Interviewer: The starting design is a 92-residue minibinder: PSLEALLRLYRETSAAYFRFARENPGNRRARRQVDDLREDIPDVYRKAGSDDPEDRRDAMASMIAQIGFLSVQLVRNAGLTRLYEAFLRLMQ

Its target is a HypC/HybG/HupF family hydrogenase formation chaperone from Paenibacillaceae: MCLSVPSKVLIVYPEEFEAKVEYLGARFVVGTRLLEQVEPGMYVLVHAGEAIQIIDEERALDGLLLWKEMLRET

Modelled complex:
Amino acid sequence: MCLSVPSKVLIVYPEEFEAKVEYLGARFVVGTRLLEQVEPGMYVLVHAGEAIQIIDEERALDGLLLWKEMLRET
Amino acid sequence: PSLEALLRLYRETSAAYFRFARENPGNRRARRQVDDLREDIPDVYRKAGSDDPEDRRDAMASMIAQIGFLSVQLVRNAGLTRLYEAFLRLMQ
Repeated sequence: MCLSVPSKVLIVYPEEFEAKVEYLGARFVVGTRLLEQVEPGMYVLVHAGEAIQIIDEERALDGLLLWKEMLRET
Repeated sequence: PSLEALLRLYRETSAAYFRFARENPGNRRARRQVDDLREDIPDVYRKAGSDDPEDRRDAMASMIAQIGFLSVQLVRNAGLTRLYEAFLRLMQ
């Protein structure tokens, strides 16, 4: 099962088609080839090492809350 | 999954990724990832050992995300499938 993780964009490396993103204090270097106009401060869904969708902050925070609730109940 | 099971797999997966990066010094993405991972790992262990249950849950969520990300990268870039398979079993 691959996980899609809502992550905040910290740094963009446009010439390399990469970005550094953050999820719960951890940082990941992900590919951005599937998206246009990725900028720091945006939230993205990451799947299999690629940013696959730009999402708004409210949806990202709702996704993070859902993740935390799932772990609390296990 | 238990905190202990996640910590074991996290240690194994991180070590394998460090090895991959060492064996592939020209891989720019791996170098960047390793630099961040070196800073992130102490934070994970600090939270995992915290008396605050919210910190421990944050550590578990972070480990799940990191193991998932790193193990997939190891499959795609090194053909190493064992850690990804262990992750899938743990997450059942």

How does the binder sit?

Designer: It has no reliable placement on the target. All structures and outcomes here are computed rather than measured, so real binding may differ.

Interviewer: What does p.Asp36Tyr do in the binder's second helix?

Designer: The modelled interface improves greatly, and this variant becomes the incumbent. The binder now settles, with Tyr36 hydrogen-bonding to target Tyr13 and lying against Lys20, Arg27, Phe28 and Val29. The broad ring may give this unsettled design a foothold on the target's strands.

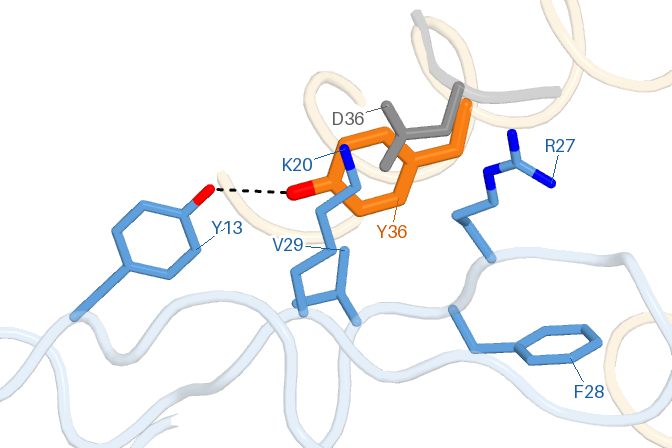
The p.Asp36Tyr edit, with the old side chain gray, the new one orange, and target Tyr13, Lys20, Arg27, Phe28 and Val29 blue. Throughout, dashed lines are the polar contacts of just the one model drawn; the text goes by what most predictions agree on, which may be fewer bonds.

Interviewer: And p.Lys47Arg/p.Gly68Glu, in the second and third helices?

Designer: The pair is predicted to be damaging and is dropped. Neither position had a stable contact before. Arg47 now hydrogen-bonds to the target's Leu24 backbone, while Glu68 meets target Cys2 and bonds to the Leu3 backbone. Binder Ala65 loses target Leu24, but neither edit can be blamed individually.

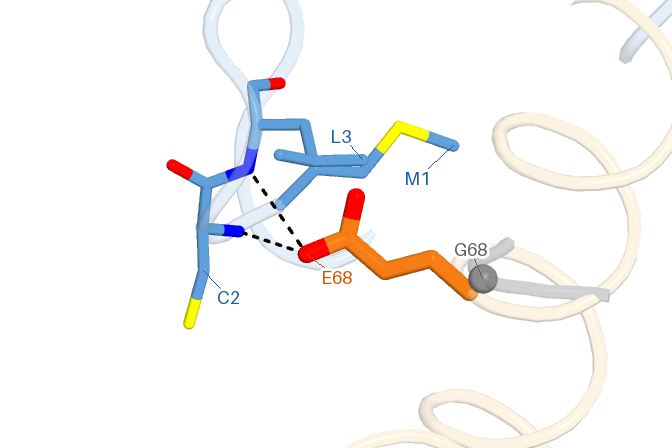
The p.Gly68Glu edit beside target Met1, Cys2 and Leu3.

Interviewer: What about p.Ser62Leu in the third helix?

Designer: The modelled interface deteriorates, so serine stays. It only grazes target Leu24, Gly25 and Ala26, whereas leucine rests against Leu24 and Ala26. Binder Asp40 loses its packing against that alanine, so the added bulk may disturb a neighboring contact.

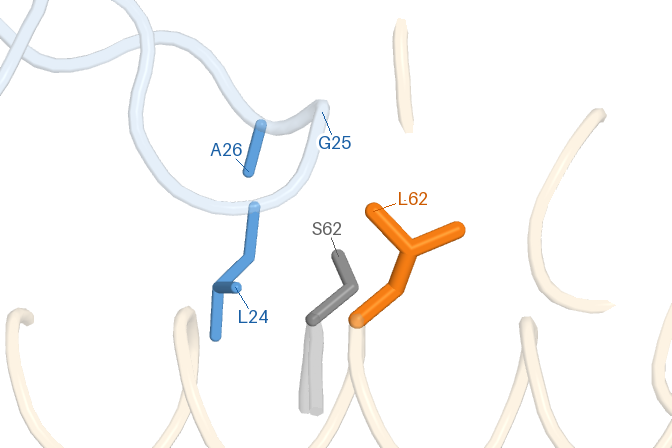
The p.Ser62Leu edit with target Leu24, Gly25 and Ala26.

Interviewer: How does p.Asp40Glu fare in the second helix?

Designer: It is predicted to be damaging and is not kept. Both acids touch target Ala26, hydrogen-bond to the Arg27 backbone and form a salt bridge with that arginine. These contacts do not explain the difference.

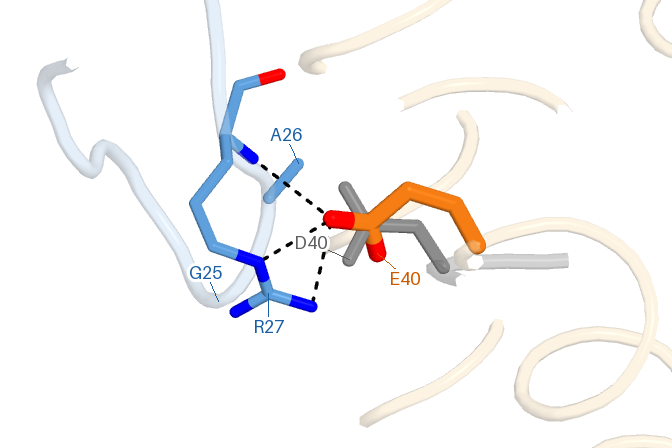
The p.Asp40Glu edit near target Gly25, Ala26 and Arg27.

Interviewer: And p.Arg29Leu/p.Arg57Lys, in the second and third helices?

Designer: The modelled interface deteriorates sharply, and the incumbent stands. Binder Arg29 had salt bridges to target Glu18 and Glu50, while Arg57 lay against target Leu71 and Arg72. The variant cannot be placed reliably. Losing the charge at 29 is a plausible cause, though the edits are not separated.

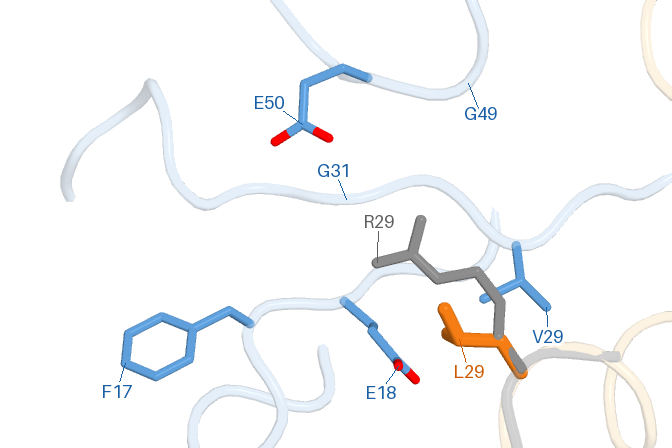
The p.Arg29Leu edit with target Glu18, Val29 and Glu50.

Interviewer: What happens with p.Tyr36Asp/p.Gln73Met, in those same helices?

Designer: Together they are predicted to be advantageous, and both carry forward. Asp36 trades the ring's contacts for salt bridges to target Lys20 and Arg27, plus a backbone hydrogen bond to Arg27. Met73 settles against target Gly49, which glutamine only brushed. Binder Arg29 also swaps its salt bridges for bonds to the target backbone at Val29 and Gly49. The credit belongs to the pair.

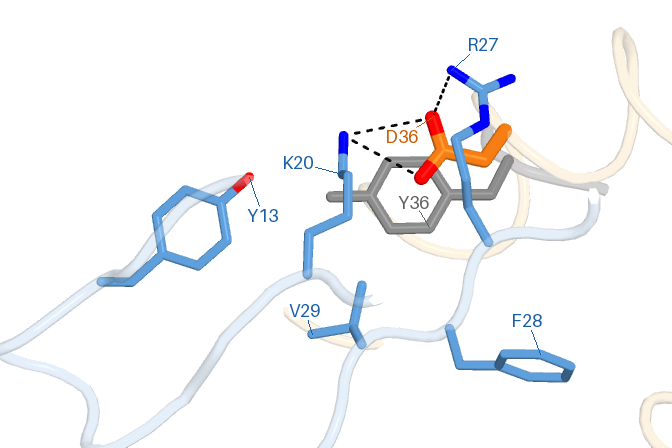
The p.Tyr36Asp edit among target Tyr13, Lys20 and Arg27.

Interviewer: And p.Glu54Gln in the third helix?

Designer: That edit is predicted to be damaging, so glutamate remains. Glu54 only skims target Lys68 and Arg72, but glutamine holds no lasting contact, and binder Asp58 loses its salt bridge to Lys68. Negative charge probably suits this basic stretch of target helix.

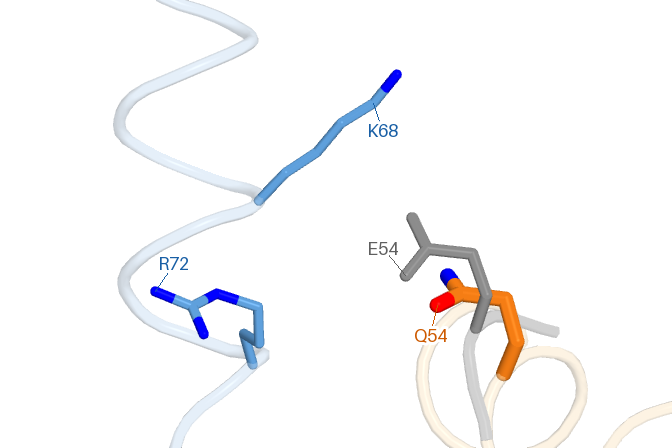
The p.Glu54Gln edit with target Lys68 and Arg72.

Interviewer: What does p.Arg32Glu do in the second helix?

Designer: It is predicted to be tolerated, with no clear change, so the incumbent stays. Arginine pairs with target Glu16 and Glu18; glutamate instead pairs with Lys20 and hydrogen-bonds to Tyr13. Binder Arg28 picks up target Glu18. This mixed patch seems to offer partners for either charge.

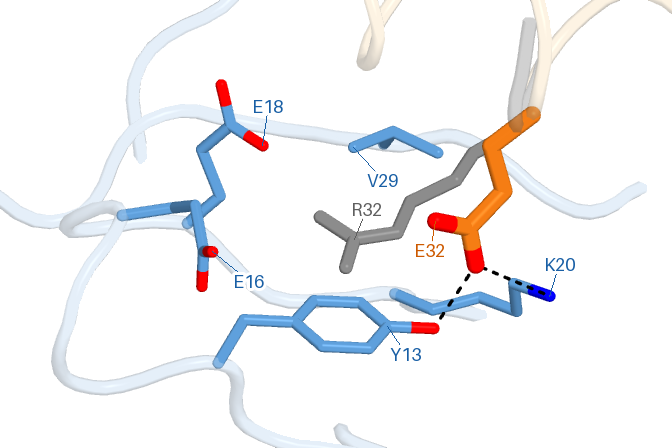
The p.Arg32Glu edit near target Tyr13, Glu16, Glu18 and Lys20.

Interviewer: How about p.Phe87Met in the fourth helix?

Designer: The modelled interface deteriorates, and phenylalanine is retained. Its ring leans on target Leu3, a contact that methionine does not maintain, perhaps because it is more flexible.

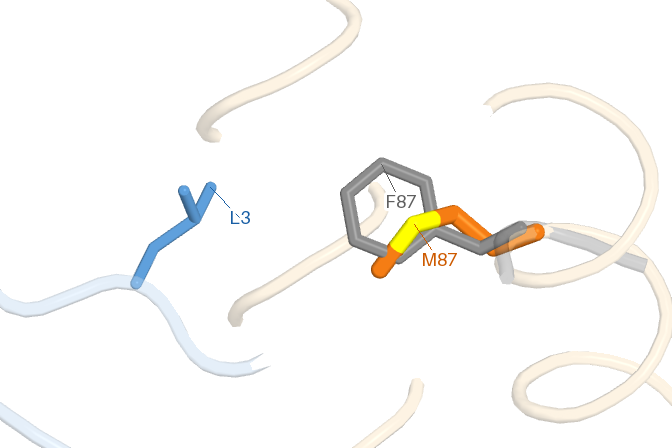
The p.Phe87Met edit beside target Leu3.

Interviewer: And p.Arg29Lys/p.Gln66Lys, in the second and third helices?

Designer: This variant is predicted to be severely damaging and is discarded. Arg29 had bonded to the target backbone at Val29 and Gly49, and Gln66 had rested on target Ala26 and Phe28. Now no dependable arrangement emerges. Lysine may fail to reproduce arginine's hydrogen bonding, or may suit the nonpolar patch at 66 poorly.

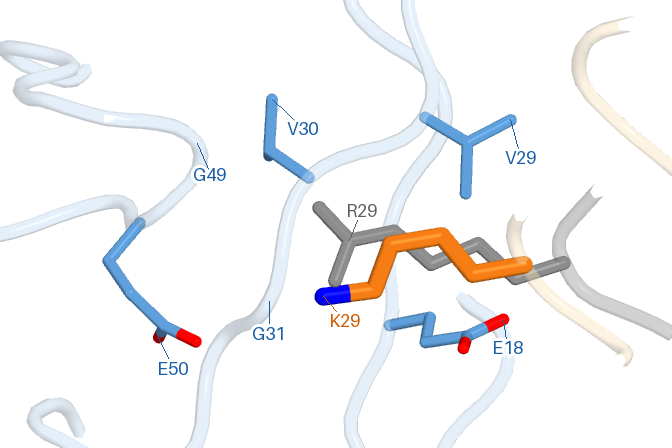
The p.Arg29Lys edit with target Glu18, Val29, Val30 and Gly49.

Interviewer: What comes of p.Arg57Leu in the third helix?

Designer: The modelled interface improves, giving a new incumbent. Arg57 held its positive charge close to target Arg72. Leucine nestles against target Lys68, Leu71 and Arg72, probably relieving repulsion while using the nonpolar parts of those side chains.

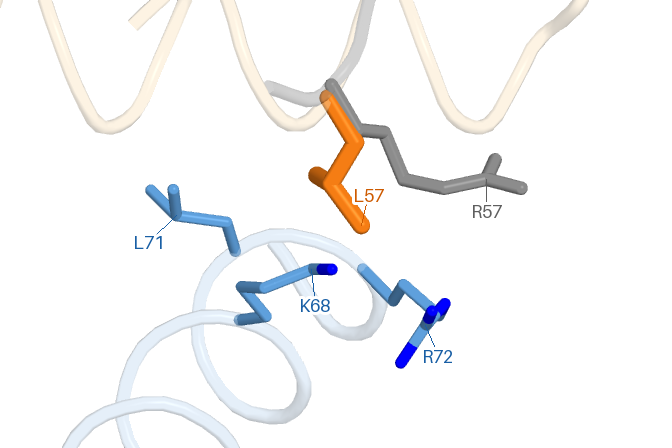
The p.Arg57Leu edit beside target Lys68, Leu71 and Arg72.

Interviewer: What does p.Asp36Tyr do in this incumbent's second helix?

Designer: Here it is predicted to be damaging, so aspartate stays. Tyrosine recovers its earlier contacts, including the hydrogen bond to target Tyr13, but gives up the salt bridges to Lys20 and Arg27. A ring that helps an unplaced binder is apparently a poor trade once those bridges exist.

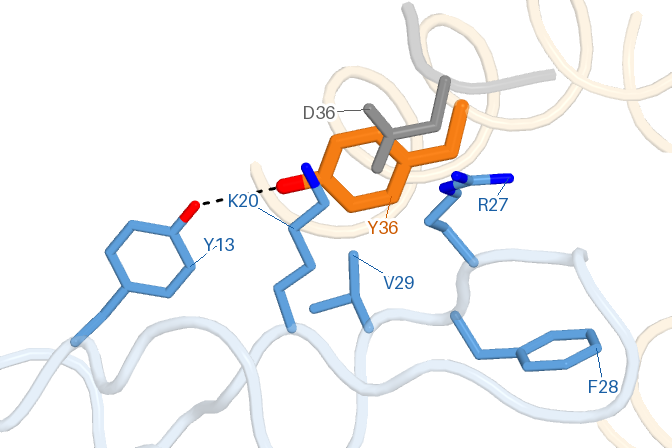
The p.Asp36Tyr edit with target Tyr13, Lys20, Arg27, Phe28 and Val29.

Interviewer: And p.Ala65Arg in the third helix?

Designer: The modelled interface deteriorates badly, and alanine is kept. It fits against target Val5 and Tyr23. Arginine also reaches Phe28, but binder Phe69 loses target Val29. A long, charged side chain probably crowds this largely hydrophobic spot.

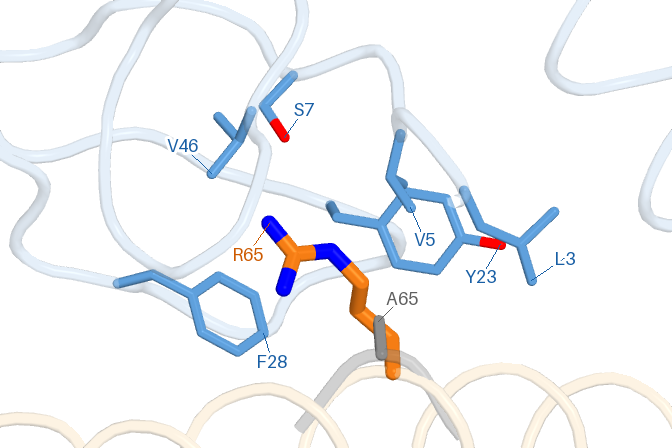
The p.Ala65Arg edit among target Val5, Tyr23 and Phe28.

Interviewer: What about p.Asp40Thr/p.Phe87Ile, in the second and fourth helices?

Designer: The combination is predicted to be highly damaging, and neither edit survives. Thr40 still touches target Ala26 but loses the salt bridge and hydrogen bond to Arg27; binder Asp36 also loses its backbone bond there. Neither residue at 87 holds a consistent contact in this comparison, which points toward position 40 without isolating it.

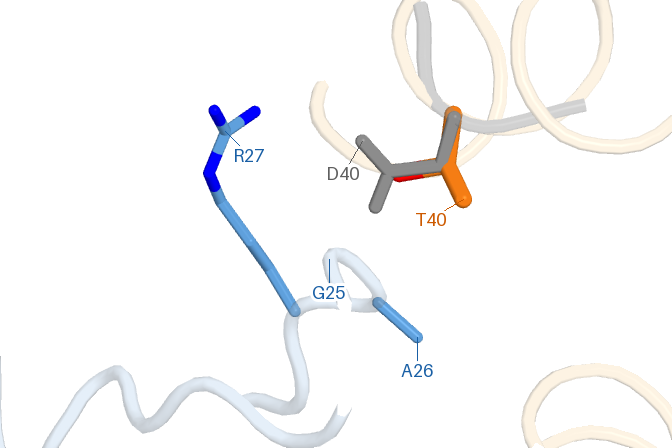
The p.Asp40Thr edit near target Gly25, Ala26 and Arg27.

Interviewer: How does p.Phe69Arg fare in the third helix?

Designer: The modelled interface deteriorates drastically, leaving the incumbent in place. Phe69 lies against target Phe28, Val29 and Gly49, whereas with arginine the whole binder's position becomes uncertain. Burying a charge where the ring sat is probably costly.

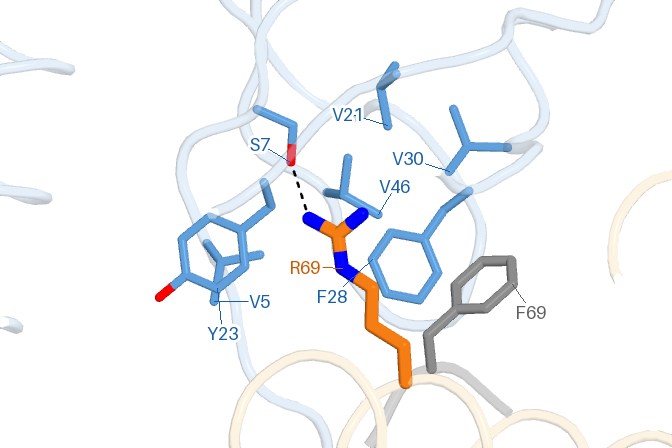
The p.Phe69Arg edit with target Val5, Tyr23, Phe28 and Val30.

Interviewer: And p.Gly68Glu by itself, in the third helix?

Designer: It is predicted to be advantageous and joins the incumbent. Where glycine had no stable contact, glutamate meets target Cys2 and Leu3 and hydrogen-bonds to the Leu3 backbone, plausibly securing the target's N-terminal loop. The earlier setback with this edit could reflect its companion, p.Lys47Arg, or the different surrounding sequence.

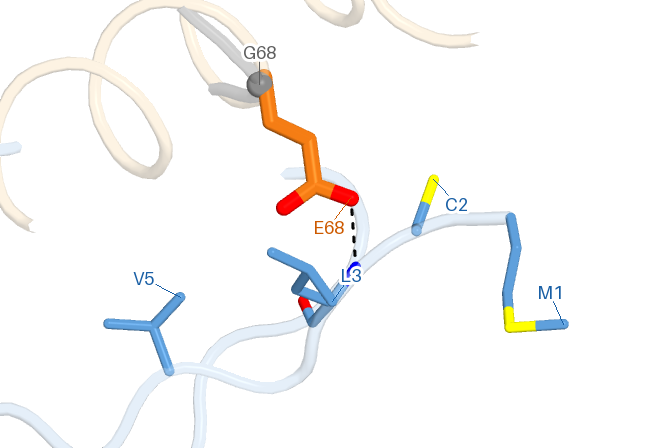
The p.Gly68Glu edit beside target Met1, Cys2, Leu3 and Val5.

Interviewer: What does p.Leu57Arg do in that helix?

Designer: Restoring arginine is predicted to be strongly damaging, so leucine stays. Its packing against target Lys68, Leu71 and Arg72 gives way to glancing contacts, again suggesting that this basic patch prefers a nonpolar partner to a positive one.

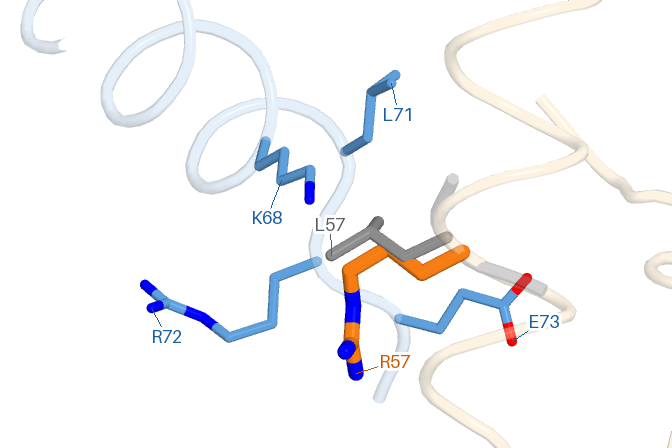
The p.Leu57Arg edit with target Lys68, Leu71, Arg72 and Glu73.

Interviewer: Which design comes out best overall?

Designer: The one carrying p.Arg57Leu/p.Gly68Glu/p.Gln73Met, whose modelled interface is confident and greatly improved over the start: PSLEALLRLYRETSAAYFRFARENPGNRRARRQVDDLREDIPDVYRKAGSDDPEDRLDAMASMIAQIEFLSVMLVRNAGLTRLYEAFLRLMQ

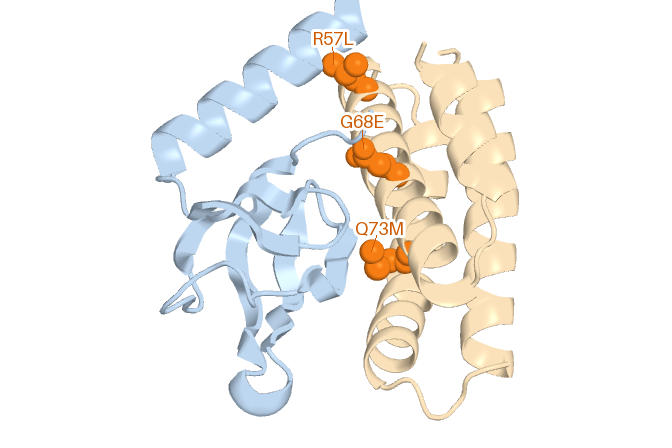
The final complex, with the target pale blue, the binder pale orange, and side chains differing from the start as orange spheres.

Interviewer: So what does this target want from a binder?

Designer: On the binder's second helix, the predictions favor aspartates at 36 and 40 to engage target Arg27, with Asp36 also reaching Lys20. They also favor keeping Arg29, which bonds to the target backbone, while position 32 accepts either charge.

On the third helix, they favor small Ala65 against target Val5 and Tyr23, aromatic Phe69 against target Phe28, and Glu68 at the target's N-terminal loop. Facing target Lys68, Leu71 and Arg72, they favor nonpolar Leu57 flanked by acidic Glu54 and Asp58. The separate contribution of binder Met73 is unresolved.

They argue against arginine at 57, 65 or 69, lengthening Asp40, neutralizing Glu54, and placing leucine at 62 or methionine at 87.